# Mutating an antibody Fv against a Pseudoxanthomonas NIPSNAP family protein

The starting design is an antibody Fv that sits across strands and helices of a NIPSNAP family protein from Pseudoxanthomonas, with heavy-chain CDR-H2 supplying much of the contact. All structures and binding outcomes here are computed, not measured.

Target: MKQTVEIRSYNLKPGSRERFGRIAAETVMPMLVRWGTEVVRHGASEHDQDSYFLIRAYANLEDRQQRQDAFYGSDEWKLGPRESVLELIESFTSLVLELDSATIAGLRGESKQEGEEQA

Starting design: VH: EVQLEESGPELVKPGASVKISCKASGYTFTNYWSNWLRQKPGQGLEWIGWVDSDFEVYNEKFKDKATLTADTSSSIVYMHLSSLTSDDNAVYFCTRQQSFQGPEYWGEGTLLTVSS VL: DILMTQTPLSLPVSLGDQASISCRSSQSLLRKNQYNGLEWYLQKPGQSPTLLIYKASNRASGVPDRFSGSGSGTDFTLKISRVEAEDLGVYYCFQTFTIRFTFGAGTKLEVK

In silico complex, binder last:
């Protein structure tokens, strides 16, 4: 079974990644999930100090459109974290591709388990 | 065929507000960003802001002047301009752009005249 | 915000001449060894702007090969090898490197 997957890479302003990561983990990702978006994985990119990635899954392109419209058009996003997030972003890139369920499961990985579960 | 149909010319009084629209057709609206720009008579282009499904981003100069919204079900982008003065006399363009590439498609412009 | 400085602001030419327009940015527009977030536009009198060059050096569809863009980082140049009457108007550089975009002030290309 194949799903639509969006891989987004944020290029952040210098020195902003730690704060961006806190806002993402504590506010934005839980909000996306409440609004019906499957957040597959997110975190700091290994290749530099200022890149942060976000991987989301959708049933198809139409589902992606509908879910993004609902969340990003909402007052909860617009009047909540939007300005705090935008202040930290220099630019971003998105890739949208089709992946099977096994590959998506592999991408979920254990990124949170190494740091968060051991606390 | 990509088309950006802006609302018609506006004549308003100082202190009023106006809402300018841009109807998009010929493409999947949510796959692209919409910009608003203005050009005062005899002057250069100014970027006001852009909106997509994720973000609304404004030029700092216009943060308190302009509000951008998108109605994705109808494929219309709106720009609300408040507290108008003669300094806002300009042609206002809507555009379509793909991500961080500059806009390739431009509306014909909406003339705004603030007359006292 | 990224400041975009165009020179010259006015460029009188004779038809058939080569023209060269400079655009400088206050910070690098080069994305991590990929491409520059820099576009060039032409606005003819009474018309909407049209895209000439994207990613600093790529001609948009339908743009004649007498137009070329070059440069990287902070310094960019638009060249017109032989100016024709339809090339007259105002040229703008535009950066889309950051989420807040910026135009240059424009360069008016006109017959002397």

Binder residues carry H: or L: for the heavy or light chain and are numbered sequentially along each; unprefixed residues belong to the target. H:Trp33, H:Trp50, H:Phe55 and H:Phe100 gather around the strand residue Phe92, while acidic CDR-H2 residues pair with basic target side chains. The light chain meets Asp48 and the stretch from Leu86 to Ser91.

1. The first candidate combines H:p.Phe100Val in CDR-H3 with L:p.Lys32Tyr in CDR-L1. The phenylalanine rests against Ser91 and Phe92; the lysine forms a salt bridge with Asp48 and a hydrogen bond with Ser51. Is the pair tolerated without loss of predicted affinity? No, the loss is large. The candidate cannot be placed reliably on the target. Losing the ring, the charge or both could be responsible.

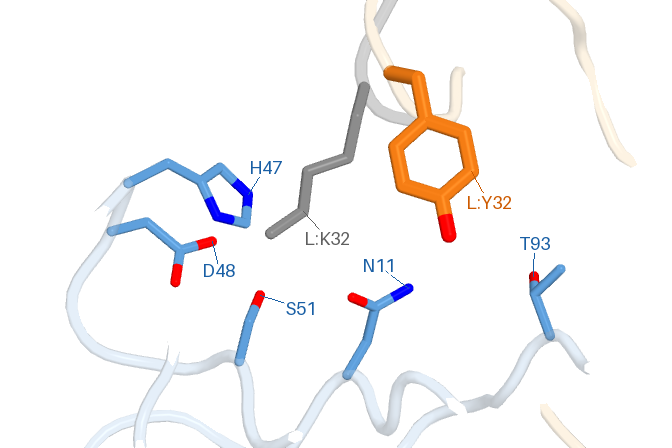
L:p.Lys32Tyr laid onto the earlier design's pose near Asp48 and Ser51, with the old side chain gray, the new one orange and target residues blue. Throughout, dashed lines are the polar contacts of just the one model drawn; the text goes by what most predictions agree on, which may be fewer bonds.

2. H:Asp54 in CDR-H2 forms salt bridges with Arg8 and Arg56, touches Tyr72 and lies near the like-charged Glu6. Can you tell whether H:p.Asp54Glu improves predicted affinity? It does, greatly, and this becomes the working design. Glutamate keeps those contacts and adds a hydrogen bond to Tyr72, while L:Lys32 gains a salt bridge with Asp50. The extra methylene probably lets the carboxylate reach the tyrosine without leaving the arginines.

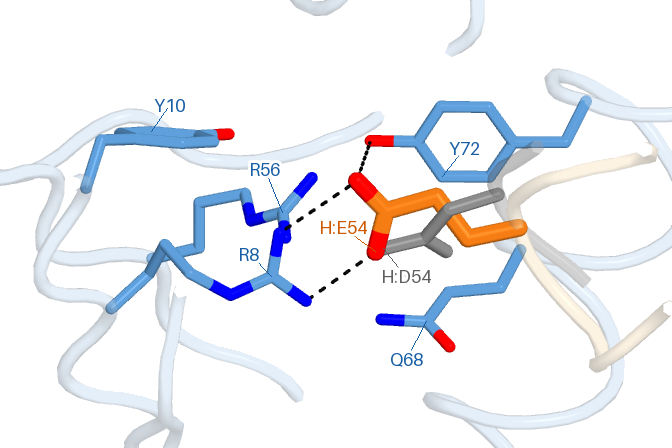
H:p.Asp54Glu with Arg8, Arg56 and Tyr72.

3. L:Ile99 in CDR-L3 lies against Leu86 and Ile89 and makes a backbone-to-backbone hydrogen bond with Glu90. Is the L:p.Ile99Leu candidate expected to hold the target as well as before? No, it is predicted to hold less well. Leucine keeps the hydrophobic contacts, but the backbone bond is absent in this model, and L:Lys32 trades Asp50 for Ser51. Isoleucine's branch next to the backbone may suit this strand edge better.

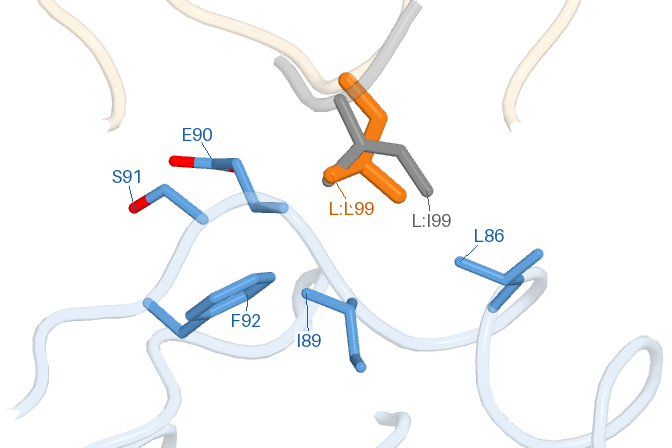
L:p.Ile99Leu with Leu86, Ile89 and Glu90.

4. H:Val57 in CDR-H2 only grazes the helix residue Leu86. Would H:p.Val57Met disrupt modelled binding? Yes, severely, and no dependable binding mode emerges. So light a contact hardly explains the loss, though a long, flexible side chain may support the loop less well than a compact, β-branched one.

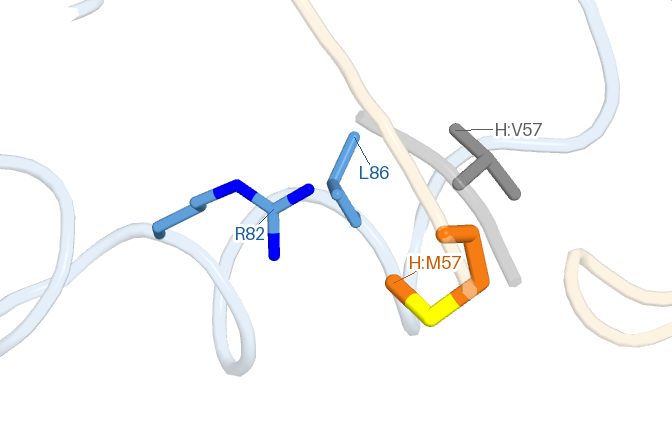
H:p.Val57Met with Arg82 and Leu86.

5. H:p.Val57Phe changes the same valine beside Leu86, and L:p.Arg31Lys replaces a CDR-L1 arginine that hydrogen-bonds to Ser91. True or false: this candidate is predicted to outperform the working design. False, it falls far short, and its placement is uncertain. The ring may crowd the loop, or lysine may be a poor substitute for the guanidinium group; the two effects cannot be separated.

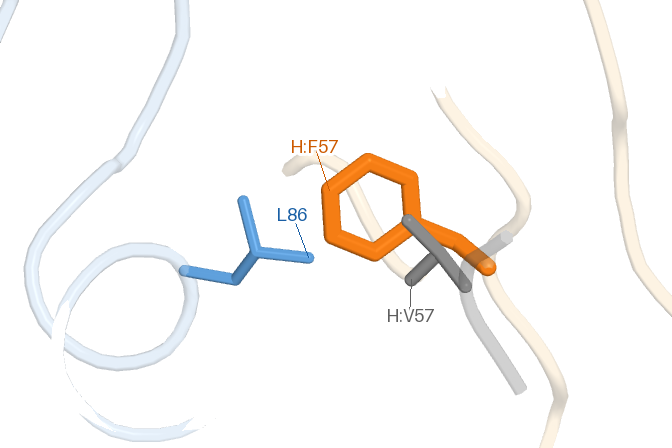
H:p.Val57Phe beside Leu86.

6. H:Ser53 in CDR-H2 hydrogen-bonds to the helix residue Gln68. Is H:p.Ser53Asn tolerated without loss of predicted affinity? Yes, affinity even improves in the prediction, and the mutation joins the working design. Asparagine merely brushes Gln65, Gln68, Asp69 and Tyr72. H:Phe55 gains contact with Arg82, while H:Trp50 eases away from Phe92 and L:Lys32 loses Asp50. An amide plausibly suits this polar helix face, but the contacts do not clearly explain the gain.

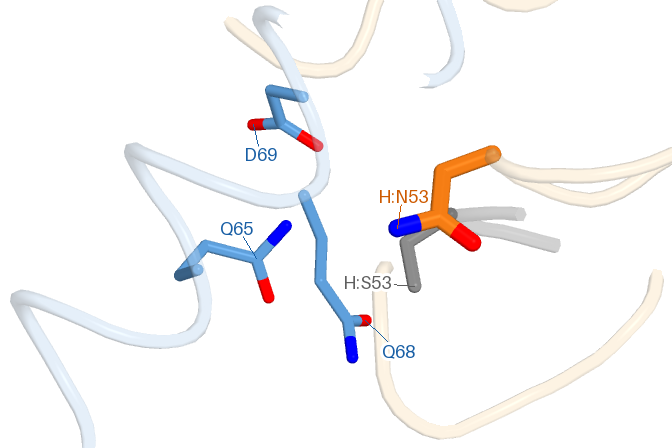
H:p.Ser53Asn with Gln65, Gln68 and Asp69.

7. H:Phe55 in CDR-H2 nestles among Trp77, Arg82, Leu86 and Phe92. Would you say that H:p.Phe55Tyr improves predicted affinity? No, it lowers it. The ring keeps these neighbours except Arg82. H:Trp50 returns to Phe92, H:Asn53 bonds to Asp69 and L:Lys32 to Ser51, yet these gains do not compensate. Placing a hydroxyl in this largely hydrophobic pocket probably carries a desolvation cost.

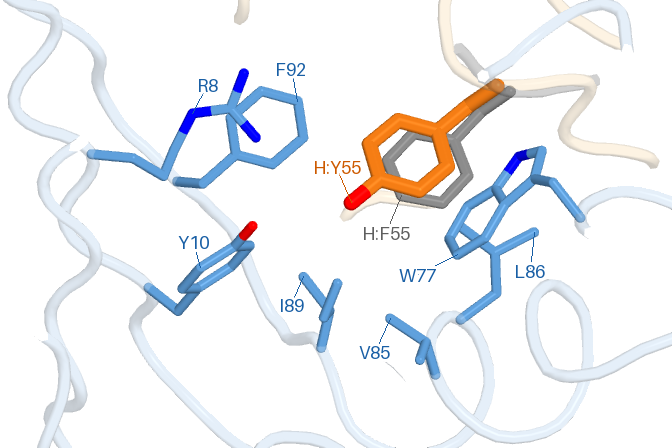
H:p.Phe55Tyr with Tyr10, Trp77, Leu86 and Phe92.

8. H:p.Phe55Trp enlarges the ring in that pocket, and H:p.Val57Asn replaces the valine now resting on Leu86. Should this candidate hold the target as well as before? No, its predicted hold is far weaker, with no trustworthy pose. The indole may be too bulky, and an amide is an unlikely partner for leucine, but neither is tested alone.

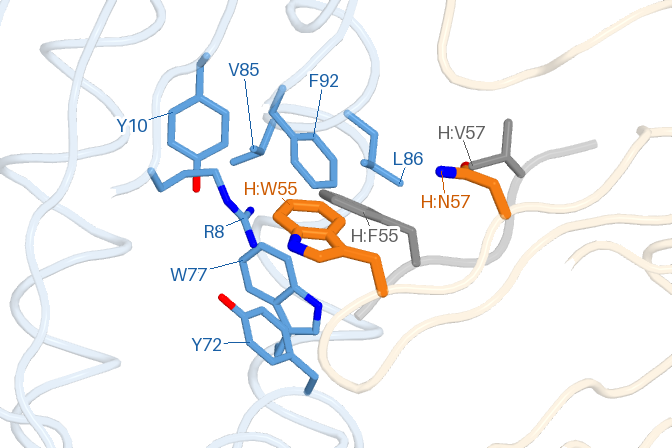
H:p.Phe55Trp and H:p.Val57Asn with Trp77, Leu86 and Phe92.

9. H:Glu56 in CDR-H2 forms a salt bridge with the helix residue Arg82. Would H:p.Glu56Asp disrupt computed binding? Yes, it weakens it. The salt bridge survives, H:Asn53 bonds to Asp69 and the framework residue H:Thr72 touches Asp69, but H:Phe55 loses Trp77. The shorter acid may have to pull the loop out of position to reach the arginine.

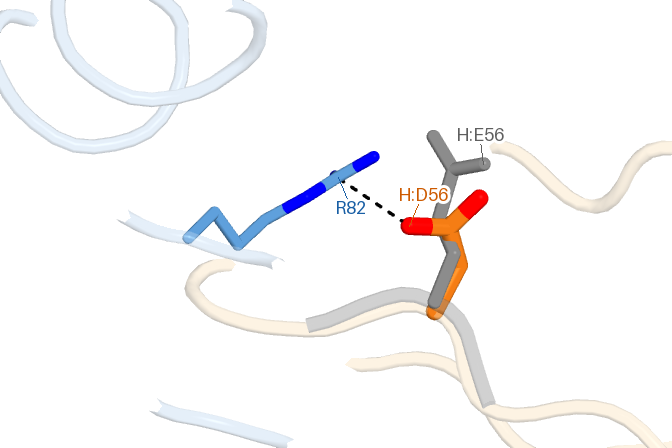
H:p.Glu56Asp beside Arg82.

10. L:p.Ile99Leu returns, paired with L:p.Arg100Leu in CDR-L3. The isoleucine meets Leu86, Ile89 and the Glu90 backbone; the arginine lies near the like-charged Lys13. True or false: this candidate should beat the working design in predicted binding. False, it trails by a wide margin. L:Leu99 keeps those contacts, backbone bond included, L:Leu100 finds no lasting partner, and L:Lys32 bonds to Ser51. The contacts leave the drop unexplained, although the arginine might help shape the loop.

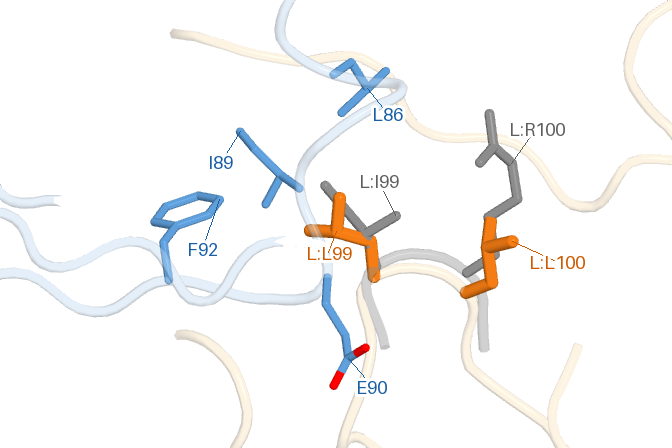
L:p.Ile99Leu and L:p.Arg100Leu with Leu86, Ile89, Glu90 and Phe92.

11. H:p.Val57Leu and L:p.Ile99Glu alter residues that both touch Leu86, the isoleucine also meeting Ile89 and Glu90. Are they tolerated without loss of predicted affinity? No, it falls steeply, and the complex cannot be modelled with confidence. Glutamate brings a charge to a hydrophobic patch near the acidic Glu90, and leucine removes valine's β-branch. Either could be costly.

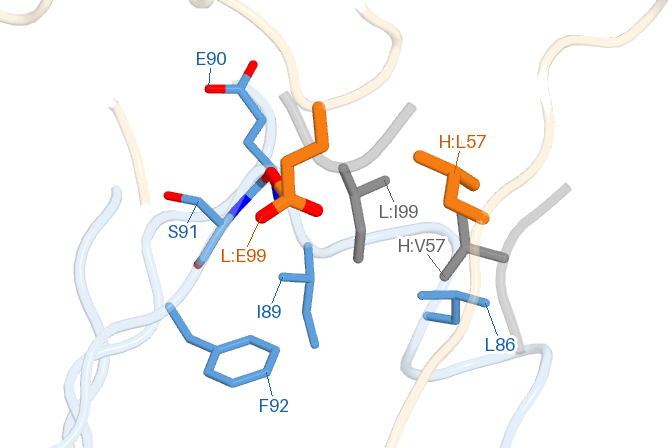
L:p.Ile99Glu and H:p.Val57Leu with Leu86, Ile89 and Glu90.

12. H:Glu54 now pairs with Arg8, lies against Tyr72 and hydrogen-bonds through its backbone to Trp77, while H:Phe55 occupies its pocket. Can you tell whether H:p.Glu54Gln with H:p.Phe55Tyr improves predicted affinity? It does not; the prediction worsens. Glutamine hydrogen-bonds to Glu6, Arg8, Gln68 and Tyr72, the tyrosine bonds to Tyr10, and H:Trp50 regains Phe92. These gains apparently fail to offset the lost salt bridge or the added hydroxyl. Since the tyrosine alone also loses ground, glutamine's share is unclear.

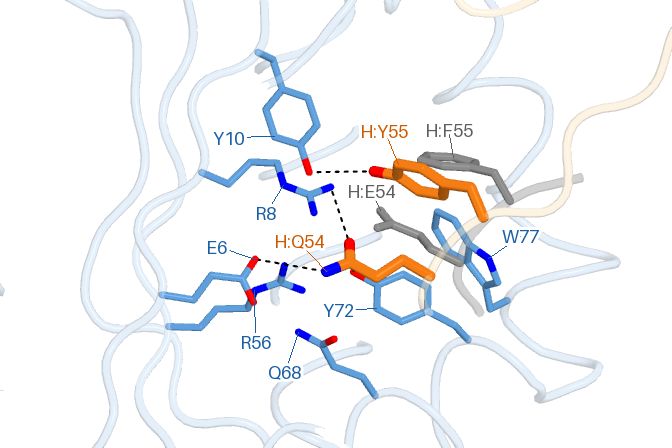
H:p.Phe55Tyr and H:p.Glu54Gln with Glu6, Arg8, Tyr10, Gln68 and Tyr72.

13. H:p.Trp50Gln replaces a CDR-H2 tryptophan that just skims Phe92, and L:p.Arg31Lys again replaces the arginine bonded to Ser91. Is this candidate expected to hold on as well as before? No, it is modelled as much weaker, without a settled pose. Losing the large ring may unsettle the aromatic cluster, though the lysine could also contribute.

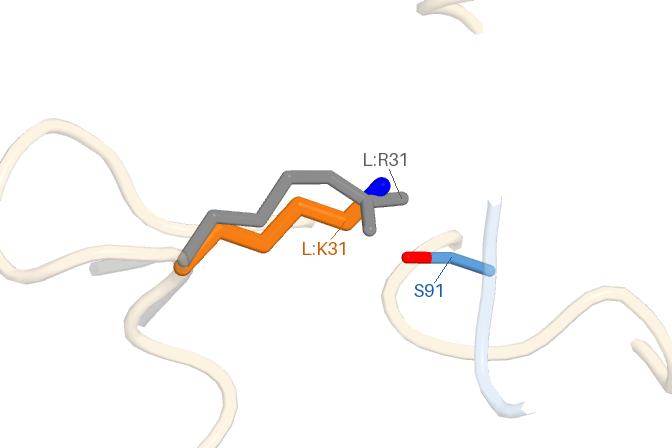
L:p.Arg31Lys laid onto the earlier design's pose beside Ser91.

14. H:p.Trp50Tyr changes only that tryptophan at the edge of Phe92. Would it disrupt predicted binding? Yes, badly, leaving no reliable placement. An aromatic ring alone is evidently insufficient. With so little direct contact at stake, the indole's likelier job is to brace neighbouring binder residues.

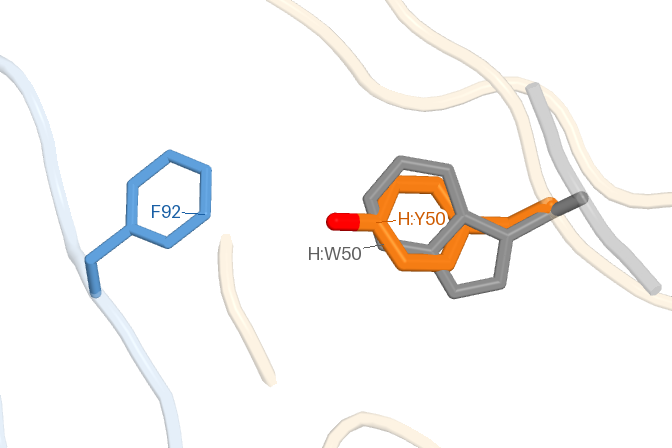
H:p.Trp50Tyr beside Phe92.

15. H:p.Phe55Val shrinks the residue among Trp77, Arg82, Leu86 and Phe92, while L:p.Thr98Arg replaces a CDR-L3 threonine in faint contact with Glu90. True or false: this candidate is predicted to outperform the working design. False, it does far worse and has no credible pose. Valine probably leaves the pocket underfilled, and any attraction between the arginine and Glu90 fails to rescue the pair.

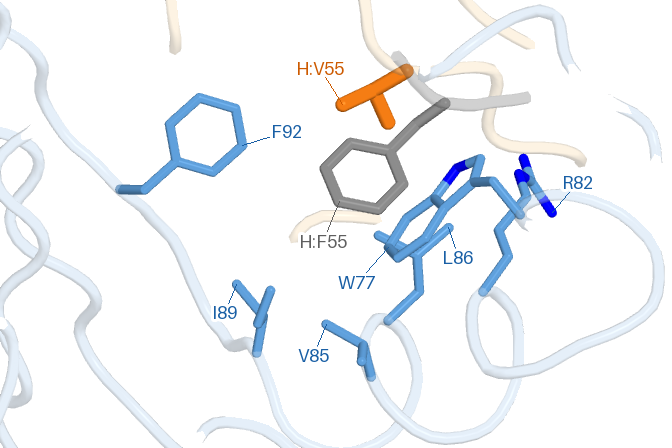
H:p.Phe55Val with Trp77, Arg82, Leu86 and Phe92.

16. H:p.Val57Ile changes the valine on Leu86, and H:p.Phe100Trp changes the ring against Ser91 and Phe92. Are they tolerated without loss of predicted affinity? Yes, it even rises, and both enter the working design. Each keeps its predecessor's contacts, and tryptophan adds a hydrogen bond to the Phe92 backbone. H:Trp50 regains Phe92, H:Asn53 bonds to Asp69 and H:Glu54 to Tyr72, although H:Glu54 loses Trp77 and H:Phe55 loses Trp77 and Arg82. Isoleucine preserves the β-branch and the indole supplies a donor that phenylalanine lacks, but neither can be credited alone.

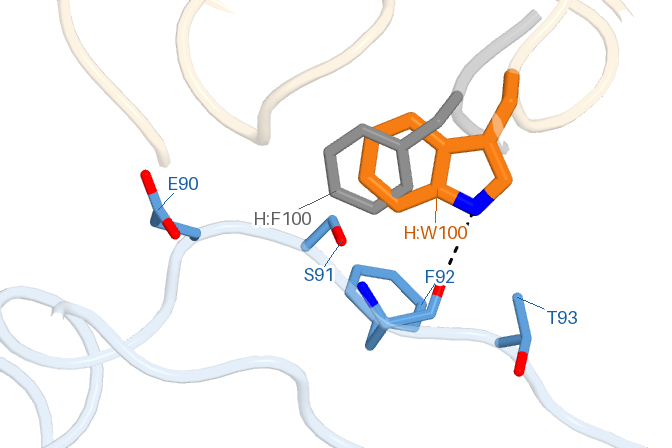
H:p.Phe100Trp with Ser91 and Phe92.

17. H:Phe55 now touches Arg8, Leu86 and Phe92, while L:Ile99 touches Ile89 and Phe92 and bonds to the Glu90 backbone. Would you say that H:p.Phe55Tyr with L:p.Ile99Leu improves predicted affinity here? No, it drops sharply. Tyrosine trades Arg8 for Trp77 and Arg82; leucine keeps the backbone bond and spreads onto Glu90 and Ser91. H:Asn53 bonds to Gln68 and L:Arg31 to Ser91, but H:Thr30 loses a hydrogen bond to Gln65 and H:Glu56 lies less snugly against Arg82. The contacts do not explain so large a fall, but each mutation is unfavourable alone in earlier designs, and their costs may add.

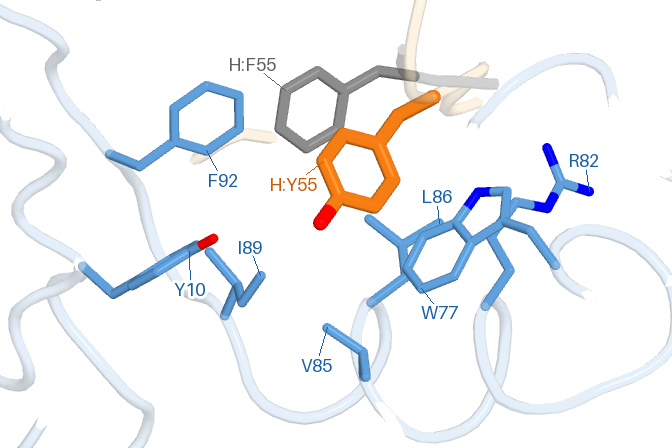
H:p.Phe55Tyr with Trp77, Arg82, Leu86 and Phe92.

The best design overall is candidate 16, carrying H:p.Ser53Asn, H:p.Asp54Glu, H:p.Val57Ile and H:p.Phe100Trp with an unchanged light chain. It is predicted to bind far better than the start, through a confidently modelled interface.

Final design: VH: EVQLEESGPELVKPGASVKISCKASGYTFTNYWSNWLRQKPGQGLEWIGWVDNEFEIYNEKFKDKATLTADTSSSIVYMHLSSLTSDDNAVYFCTRQQSWQGPEYWGEGTLLTVSS VL: DILMTQTPLSLPVSLGDQASISCRSSQSLLRKNQYNGLEWYLQKPGQSPTLLIYKASNRASGVPDRFSGSGSGTDFTLKISRVEAEDLGVYYCFQTFTIRFTFGAGTKLEVK

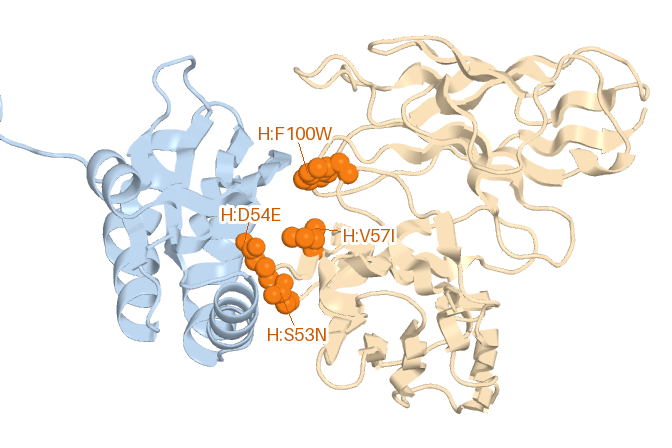
The whole final complex, with the target pale blue, the binder pale orange and side chains that differ from the start as orange spheres.

On this target, the predictions favor an aromatic cluster around Phe92: H:Trp33, H:Trp50, H:Phe55 and a large ring at H:100, where tryptophan can also bond to the target backbone. Near Leu86 and Ile89 they favor β-branched hydrophobic residues, valine or isoleucine at H:57 and isoleucine at L:99, whose backbone pairs with Glu90.

Around that core they favor glutamate over aspartate at H:54, facing Arg8 and Tyr72, and at H:56, facing Arg82, with asparagine at H:53 beside Asp69. The final model also pairs L:Lys32 with Asp48 and H:Lys63 with Glu83, though neither is tested alone.

The predictions argue against tyrosine at H:50 or H:55, methionine at H:57 and leucine at L:99. Shrinking the aromatic residues, putting polar groups against Leu86 and replacing the basic light-chain loop residues also look risky, on the weaker evidence of paired mutations.